# Antibody variants against a Leptospira DUF5615 domain-containing protein

Target, a DUF5615 domain-containing protein from Leptospira: MLLYDANLSPNLVEHLSDIFPNSKHVFSLGIQSSDELIWEKAYEKKLIIVTKDNDFNKILEKKGFPPKIIQIKRGNCSTSSVVTLLKENCETIIAFTKNPEAGILFLV

Starting antibody Fv, numbered sequentially along each chain: VH: EVTLKESGPALVKPTQTLTLTCTFSGFSATSRLFEVGWIRQPPGKALEWLANILWDDRKRYNPSLKNRLTISKDTSKNQVVLTMTNMDPVDTATYYCARMGLTAFDVWGQGTMVTVSS VL: DIQMTQSPSSLSASVGDRVTITCLASEDIDGFLAWYQQKPGKAPKLLIYAADDLESGVPSRFSGSGSGTDYTLTISSLQPEDFATYYCQQGYSLPYTFGGGTKVEIK

A model of the two together, with the target as the first chain:
């Protein structure tokens, strides 16, 4: 399922548990300080990385997917705005997780 | 068009069990975004959230009323049912069912007034 | 439980006035704030969700703002049909809780 990066609230795990169960936050895995460690853990646990920044794009270009990346392109926003965005795009995200040709999804 | 409509008794005696039915249309109980809840409003007072039920049958209850509330759904009939035990005159209120949209209750039924008196 | 304190409890204003209603949460609710309008004898109607997102079909004179514990509903130019009671509601943690309401009367 999803792995939320440090630039997103840990509370997303609970607030999105209805549609994305078994998701995790990097704080709960103790890996928040390193994009490379986050990448390796996401690969190992078959999680999709969700983040606000573009730091994972270089890793994706170099190593390919899996793991897949969902990048939120909205600026400063509350956790409720992130929940709204992910719920609005629930079907798109589910389709993305199953698409063998796509490694990154941008949500605006 | 999305609609919800409450049905049930208008008058209940103290200690009896209230059963309310919410009949909805225009949205699917099998959608991952399906969530319907019950909210009540005593005459002239603020709204109080009671319970929600999700697409996968997970239930969320107001902790202050948890021992008295049961929420269920019948997807074949497009119904959500709330049962509230041991009714008391302080439970006199208009009871609404409402759809939880993305982060707020975006469509409400018209409400049904329930009076609890001897 | 998160307590939601609305102010004022009532106000009177003229058509065309800018009206501001505030809602204070007893703890940080991180933008999980909705505003509802309720007219006498009617069900609540969603105006604003996620603190500042306007519900489809709601006139643009309504707007929401705020963060953390402090939230505001603004009606930029009050209309006769805006006579109603307004409620805030937090969706951050269970139980979901509502403010006490603000009754807006048009002079």
């Amino acid at each position: 399922m999803l792995l939320y990066d440090a630039n997103l609230s840990p509370n997303l795990v609970e607030h999105l548990s209805d549609i994305f169960p078994n998701s995790k936050h990097v704080f709960s895995l103790g890996i928040q300080s390193s994009d490379e460690l986050i990448w390796e853990k996401a690969y190992e646990k078959k999680l999709i990385i969700v983040t606000k920044d573009n730091d994972f794009n270089k890793i994706l270009e170099k190593k390919g997917f899996p793991p897949k990346i969902i990048q939120i392109k909205r600026g400063n926003c509350s956790t409720s705005s992130v929940v709204t965005l992910l719920k609005e795009n629930c079907e798109t995200i589910i389709a993305f997780t199953k698409n063998p040709e796509a490694g990154i999804l941008f949500l605006v | 068009e999305v609609t919800l409509k409450e049905s049930g008794p208008a008058l209940v005696k103290p200690t009896q069990t209230l059963t309310l039915t919410c009949t909805f249309s225009g949205f699917s109980a099998t959608s991952r975004l399906f969530e319907v809840g019950w909210i009540r409003q005593p005459p002239g007072k603020a709204l109080e959230w009671l319970a929600n039920i999700l697409w996968d049958d997970r239930k969320r209850y107001n902790p202050s009323l948890k021992n008295r509330l049961t929420i269920s759904k019948d997807t074949s009939k497009n119904q959500v049912v709330l049962t509230m035990t041991n009714m008391d005159p302080v439970d006199t209120a208009t009871y609404y069912c409402a759809r939880m949209g993305l982060t707020a209750f975006d469509v409400w039924g018209q409400g049904t007034m329930v009076t609890v008196s001897s | 439980d998160i307590q939601m304190t609305q102010s004022p409890s009532s106000l009177s204003a003229s058509v065309g006035d800018r009206v501001t209603i505030t809602c204070l949460a007893s703890e940080d609710i991180d933008g999980f704030l909705a505003w509802y309008q309720q007219k006498p004898g009617k069900a609540p109607k969603l105006l604003i969700y996620a603190a500042d997102d306007l519900e489809s079909g709601v006139p643009s004179r309504f707007s929401g703002s705020g963060s953390g514990t402090d939230y505001t509903l603004t009606i930029s130019s009050l209309q006769p049909e805006d006579f109603a009671t307004y409620y805030c509601q937090q969706g951050y943690s269970l139980p979901y809780t509502f403010g006490g309401g603000t009754k807006v009367e048009i002079k």

All structures and binding outcomes here are computed predictions from modelled interfaces, not measurements.

## 1. Light-chain Ala50 to glutamine

Glutamine in place of light-chain Ala50, in CDR-L2, is predicted to impair binding severely. Alanine rests against target Ser80, whereas the glutamine candidate cannot be placed reliably on the target. The longer side chain may lack room beside this helix. The starting design remains the reference, the best design so far.

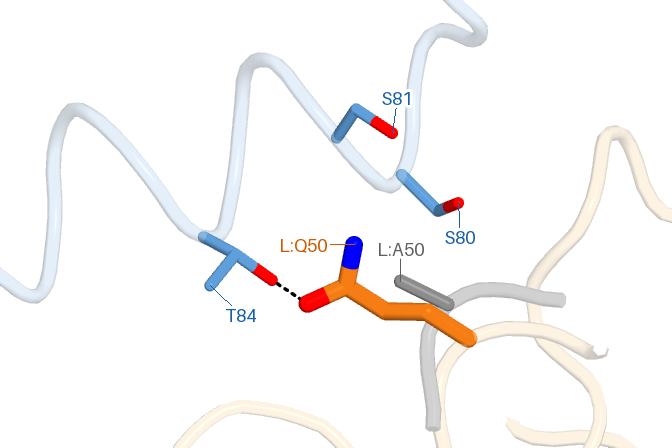
Glutamine (orange) in place of light-chain Ala50 (gray), with target Ser80, Ser81 and Thr84 (blue). In every panel, a dashed line is a polar contact in that particular model; some don't hold up in repeat predictions, and the text doesn't count them.

## 2. Heavy-chain Leu54 to isoleucine

Isoleucine in place of heavy-chain Leu54, in CDR-H2, is predicted to improve binding. Both side chains lie against target Asp18, so the contacts do not explain the gain, although branching nearer the backbone might fit better. This candidate becomes the reference.

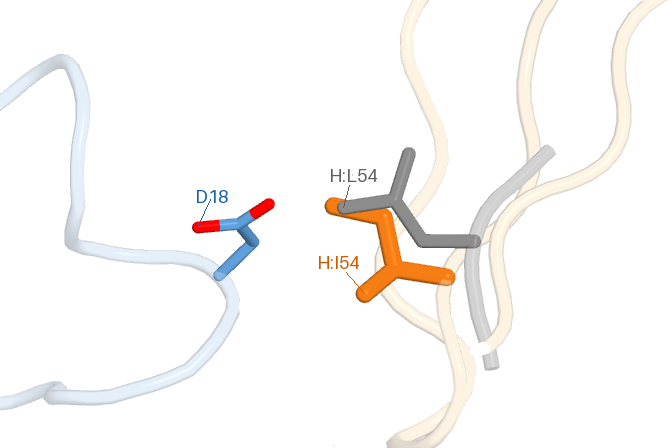
Isoleucine in place of heavy-chain Leu54, with target Asp18.

## 3. Light-chain Ala50 to glutamine, with heavy-chain Ile54

Glutamine in place of light-chain Ala50, now on the updated reference, is again predicted to be strongly deleterious. Here alanine only grazes target Ser80 and Thr84, yet glutamine leaves the bound arrangement uncertain. A faint contact need not mean there is space for a larger residue. Alanine stays.

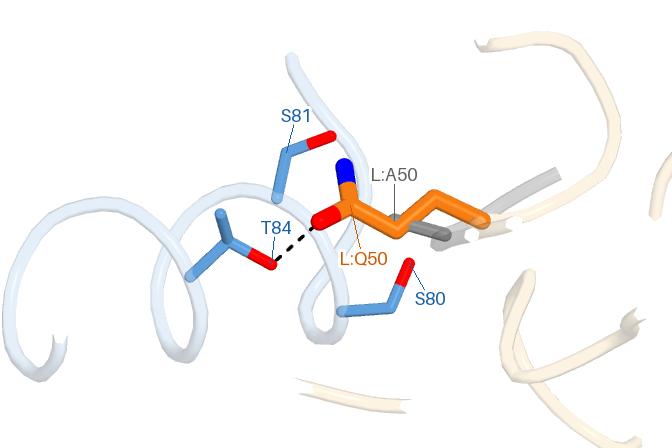
Glutamine in place of light-chain Ala50, with target Ser80, Ser81 and Thr84.

## 4. Heavy-chain Arg58 to glutamate

With glutamate in place of heavy-chain Arg58, in CDR-H2, predicted binding is greatly reduced. Arginine donates hydrogen bonds to the backbone of target Ser17 and Asp18, and no dependable complex emerges with glutamate. A carboxylate cannot donate these bonds and is probably repelled by target Asp18. The reference keeps arginine.

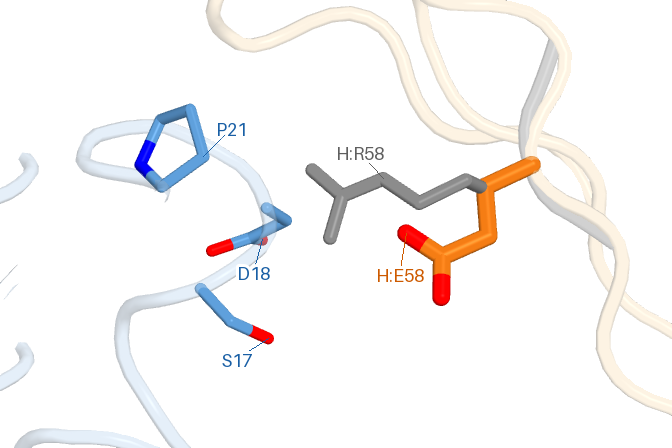
Glutamate in place of heavy-chain Arg58, overlaid on the reference pose, with target Ser17, Asp18 and Pro21.

## 5. Light-chain Phe32 to leucine

The candidate with leucine in place of light-chain Phe32, in CDR-L1, is expected to be a much weaker binder. The phenyl ring nestles among target His15, Thr79, Ser80 and Val83, bridging two helical segments. The leucine candidate has no well-defined binding orientation, perhaps because a smaller, branched side chain cannot cover that surface. Phenylalanine is retained.

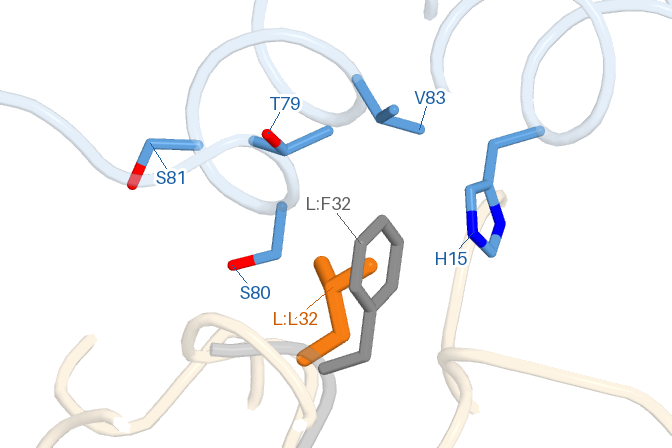
Leucine in place of light-chain Phe32, overlaid on the reference pose, with target His15, Thr79, Ser80, Ser81 and Val83.

## 6. Heavy-chain Ile54 to lysine

With lysine in place of heavy-chain Ile54, the antibody is predicted to bind more tightly. Lysine preserves the packing against target Asp18 and adds a salt bridge to it, which neither leucine nor isoleucine can offer. Heavy-chain Glu35 also no longer sits close to that like-charged aspartate. Meanwhile, heavy-chain Arg58 gains packing against target Asp18 and loses its hydrogen bond to the target Ser17 backbone. Better charge pairing probably explains the gain, and this candidate becomes the reference.

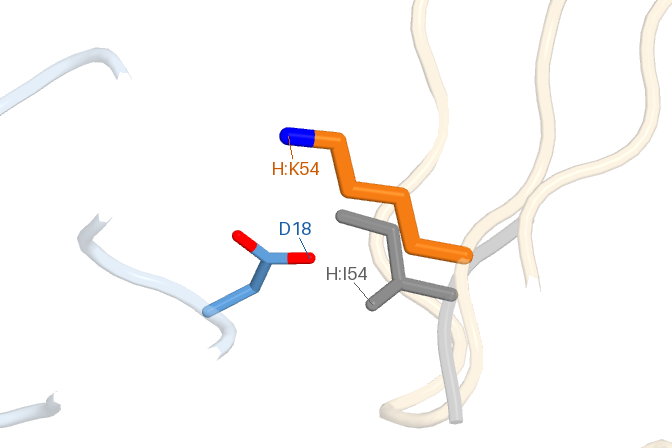
Lysine in place of heavy-chain Ile54, with target Asp18.

## 7. Heavy-chain Asp56 to asparagine

Asparagine in place of heavy-chain Asp56, in CDR-H2, is predicted to be beneficial. The aspartate hardly meets target Asp18, whereas asparagine sits against it and forms a hydrogen bond. Heavy-chain Arg58 gains salt bridges with target Glu14 and Asp18 while giving up packing against target Ser17. The amide likely relieves charge repulsion and supplies a donor at almost the same size. The replacement is carried into the reference.

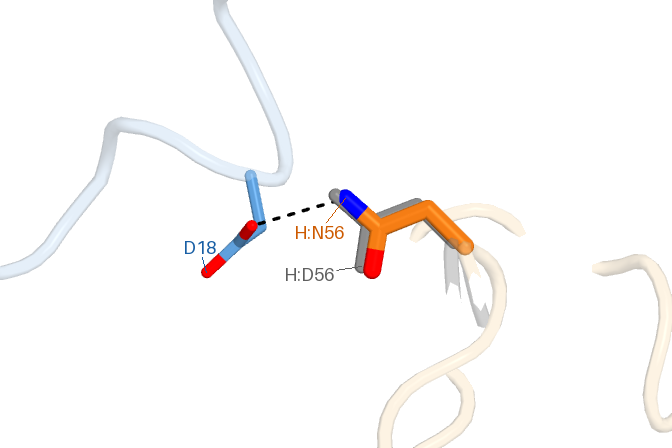
Asparagine in place of heavy-chain Asp56, with target Asp18.

## 8. Light-chain Gly91 to serine

Serine in place of light-chain Gly91, in CDR-L3, is predicted to be neutral. Both residues make only glancing contact with target His15, so the small side chain appears to fit without adding anything useful. The reference keeps glycine.

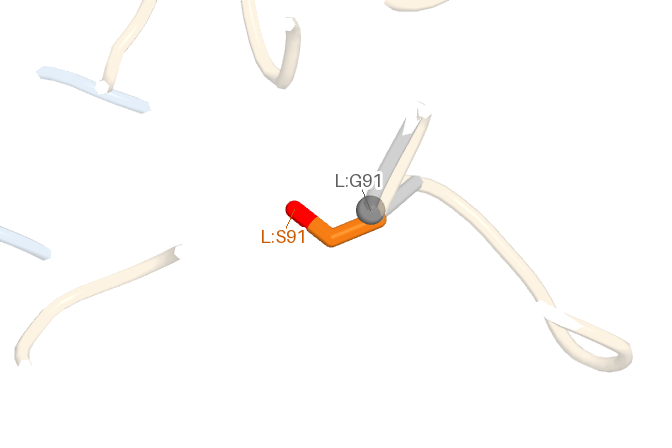
Serine in place of light-chain Gly91, with no target residue close enough to show.

## 9. Light-chain Phe32 to leucine, with heavy-chain Lys54 and Asn56

Leucine in place of light-chain Phe32 is predicted to impair binding sharply on this reference too. Leucine reaches target His15, Thr79 and Ser80 but, unlike phenylalanine, misses Val83. Packing is also lost between heavy-chain Asn56 and target Asp18, and between heavy-chain Leu102 and target Thr84. A new contact from light-chain Asp30 to target Ser78 apparently cannot compensate. The ring's reach to the hydrophobic valine seems important, and phenylalanine stays.

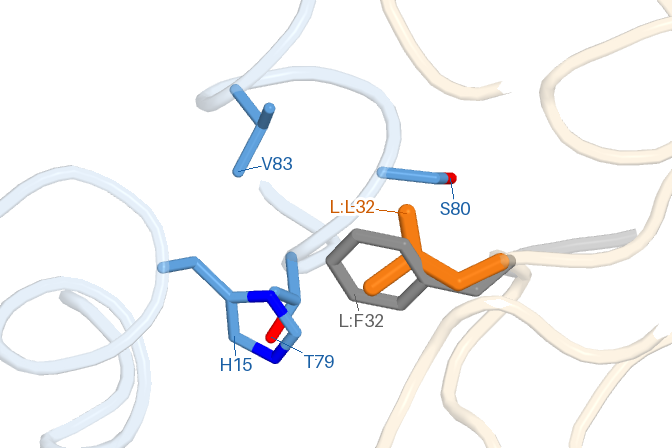
Leucine in place of light-chain Phe32, with target His15, Thr79, Ser80 and Val83.

## 10. Heavy-chain Met100 to phenylalanine

With phenylalanine in place of heavy-chain Met100, in CDR-H3, predicted binding is essentially unchanged. Methionine has no consistent target contact. Phenylalanine brushes target Lys87, which also gains a hydrogen bond to the backbone of heavy-chain Gly101. However, heavy-chain Arg58 loses its salt bridge with target Glu14 and its hydrogen bond to target Ser17. These shifts may cancel out, and the reference stands.

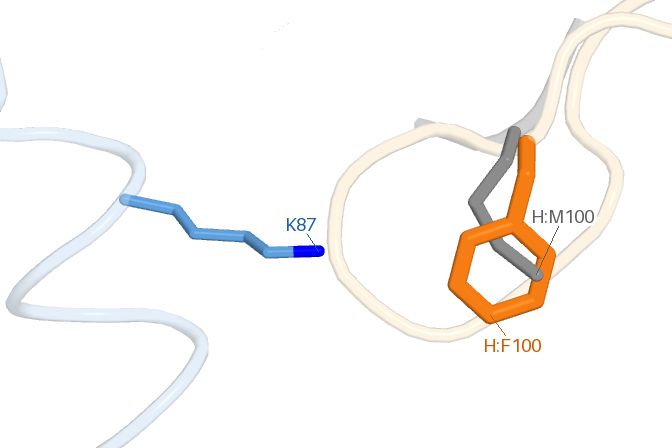
Phenylalanine in place of heavy-chain Met100, with target Lys87.

## 11. Light-chain Gly31 to proline

Proline in place of light-chain Gly31, in CDR-L1, is predicted to be highly deleterious. The glycine backbone hydrogen-bonds to target Ser80, while the proline candidate yields no trustworthy model of the complex. Proline lacks an amide hydrogen and restricts backbone angles, so it may break that bond or distort the loop. Glycine is retained.

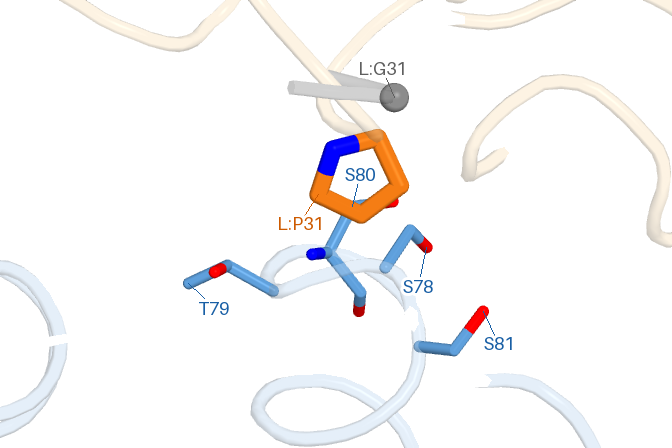
Proline in place of light-chain Gly31, overlaid on the reference pose, with target Ser78, Thr79, Ser80 and Ser81.

## 12. Light-chain Asp53 to glutamine

Glutamine in place of light-chain Asp53, in CDR-L2, leaves predicted binding about the same. Aspartate skims target Thr84 and glutamine makes no lasting contact, suggesting that this peripheral charge contributes little. The replacement is not carried forward.

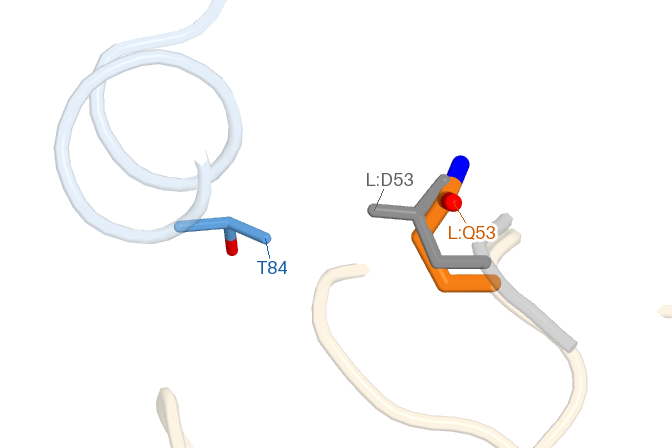
Glutamine in place of light-chain Asp53, with target Thr84.

## 13. Heavy-chain Trp55 to tyrosine

Tyrosine in place of heavy-chain Trp55, in CDR-H2, is predicted to be neutral. Each lies against target Asp18 and hydrogen-bonds to its backbone, so either aromatic donor seems adequate. The salt bridge between heavy-chain Arg58 and target Glu14 disappears without evident cost. The reference keeps tryptophan.

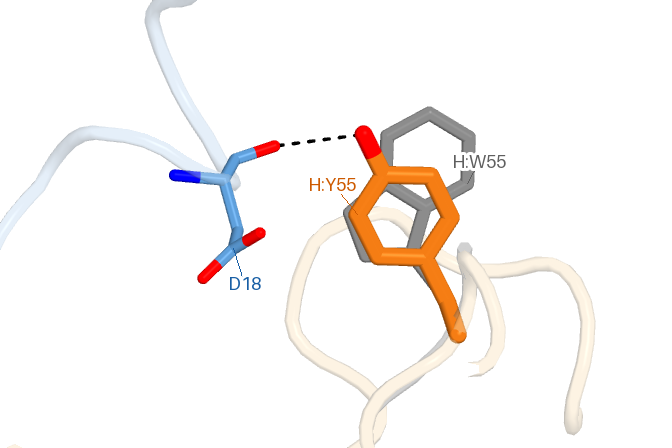
Tyrosine in place of heavy-chain Trp55, with target Asp18.

## 14. Heavy-chain Gly101 to alanine

With alanine in place of heavy-chain Gly101, in CDR-H3, the antibody is predicted to bind far more weakly. Glycine has marginal contact with target Lys87 and alanine has none that persists, a difference too small to explain the outcome. Glycine may permit a loop shape that seats heavy-chain Leu102 against target Thr84, Lys87 and Glu88. The reference stands.

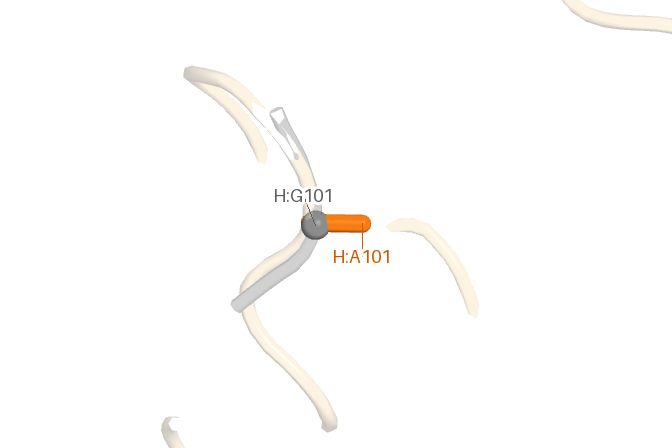
Alanine in place of heavy-chain Gly101, with no target residue close enough to show.

## 15. Light-chain Asp30 to tyrosine

Tyrosine in place of light-chain Asp30, in CDR-L1, is predicted to impair binding. Aspartate fits against target Thr79 and hydrogen-bonds to both its side chain and its backbone, possibly capping the start of the helix. Tyrosine keeps only the backbone-to-backbone hydrogen bond with target Ser80. Heavy-chain Thr103 and light-chain Tyr49 gain packing against target Thr84, as does light-chain Tyr92 against target Asn11, but this seems insufficient to offset the lost polar contacts. Aspartate stays.

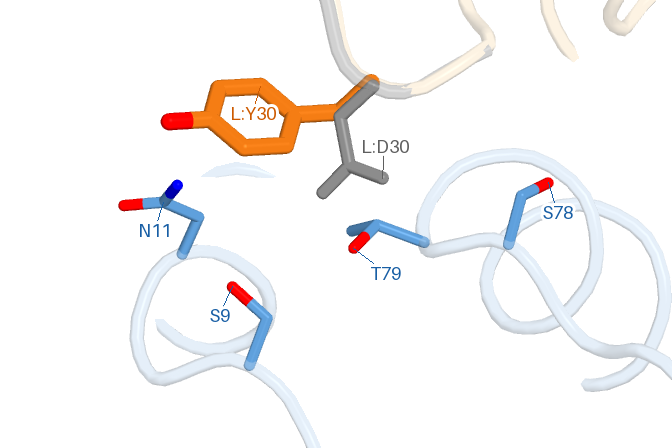
Tyrosine in place of light-chain Asp30, with target Ser9, Asn11, Ser78 and Thr79.

## 16. Heavy-chain Gly101 to glutamine

The candidate with glutamine in place of heavy-chain Gly101 is expected to be a far weaker binder. Glycine's faint contact with target Lys87 vanishes, and glutamine finds no stable partner on the target. Heavy-chain Leu102 loses packing against target Thr84, and heavy-chain Arg58 loses its salt bridge with target Glu14. Since alanine also fares badly, the loop may have little tolerance for any side chain here. Glycine is kept.

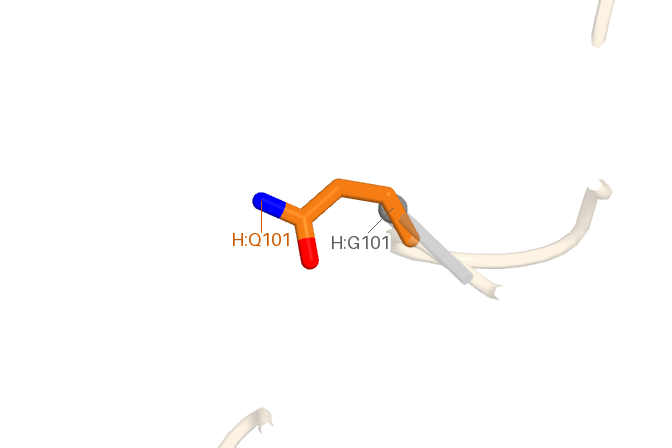
Glutamine in place of heavy-chain Gly101, with no target residue close enough to show.

## 17. Light-chain Phe32 to histidine

With histidine in place of light-chain Phe32, predicted binding is greatly reduced. Like leucine, histidine maintains contact with target His15, Thr79 and Ser80 but loses Val83. Heavy-chain Arg58 also loses its salt bridge with target Glu14. Aromatic character alone appears insufficient without phenylalanine's size and hydrophobicity. The reference is unchanged.

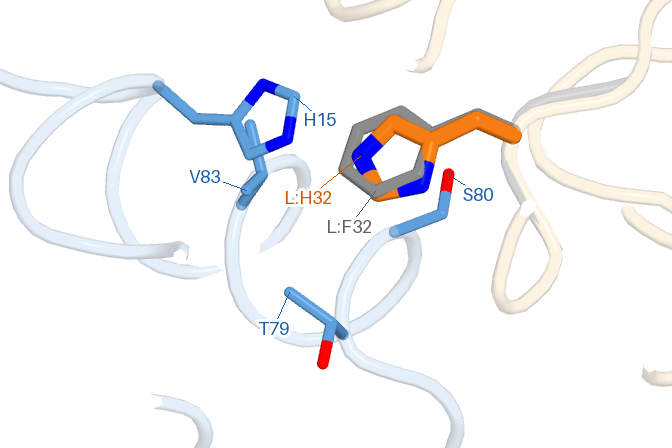
Histidine in place of light-chain Phe32, with target His15, Thr79, Ser80 and Val83.

## Final design

Candidate 7 is the best overall. It differs from the start by lysine in place of heavy-chain Leu54 and asparagine in place of heavy-chain Asp56. It is predicted to bind much more tightly than the start, and its interface is modelled with confidence.

Final sequence: VH: EVTLKESGPALVKPTQTLTLTCTFSGFSATSRLFEVGWIRQPPGKALEWLANIKWNDRKRYNPSLKNRLTISKDTSKNQVVLTMTNMDPVDTATYYCARMGLTAFDVWGQGTMVTVSS VL: DIQMTQSPSSLSASVGDRVTITCLASEDIDGFLAWYQQKPGKAPKLLIYAADDLESGVPSRFSGSGSGTDYTLTISSLQPEDFATYYCQQGYSLPYTFGGGTKVEIK

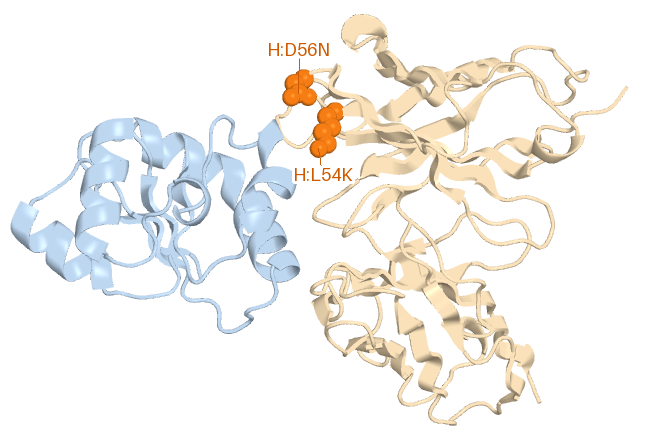
The final complex, with the target in pale blue, the antibody in pale orange, and heavy-chain Lys54 and Asn56 as orange spheres.

## What the predictions favor

Around target Asp18, the predictions favor positive charge and hydrogen-bond donors: heavy-chain Lys54, Asn56 and Arg58, with tryptophan or tyrosine at position 55. Acidic residues at heavy-chain positions 56 and 58 are disfavored.

Near target Thr79 to Val83, they favor a short hydrogen-bond acceptor such as light-chain Asp30, the unhindered backbone of light-chain Gly31, the hydrophobic ring of light-chain Phe32 and the small side chain of light-chain Ala50. Along the same helix, heavy-chain Leu102 and Thr103 supply packing, probably supported by heavy-chain Gly101. Heavy-chain Arg32 and Leu33 engage target Ile19, and light-chain Tyr92 hydrogen-bonds to target Asn11 and His15, although no candidate tests these residues or heavy-chain positions 102 and 103.

The predictions argue against replacing light-chain Gly31 with proline, adding a side chain at heavy-chain Gly101, shrinking light-chain Phe32, or adding bulk at light-chain Asp30 or Ala50. The replacements tried at light-chain positions 53 and 91 and heavy-chain position 100 are tolerated but offer no predicted gain.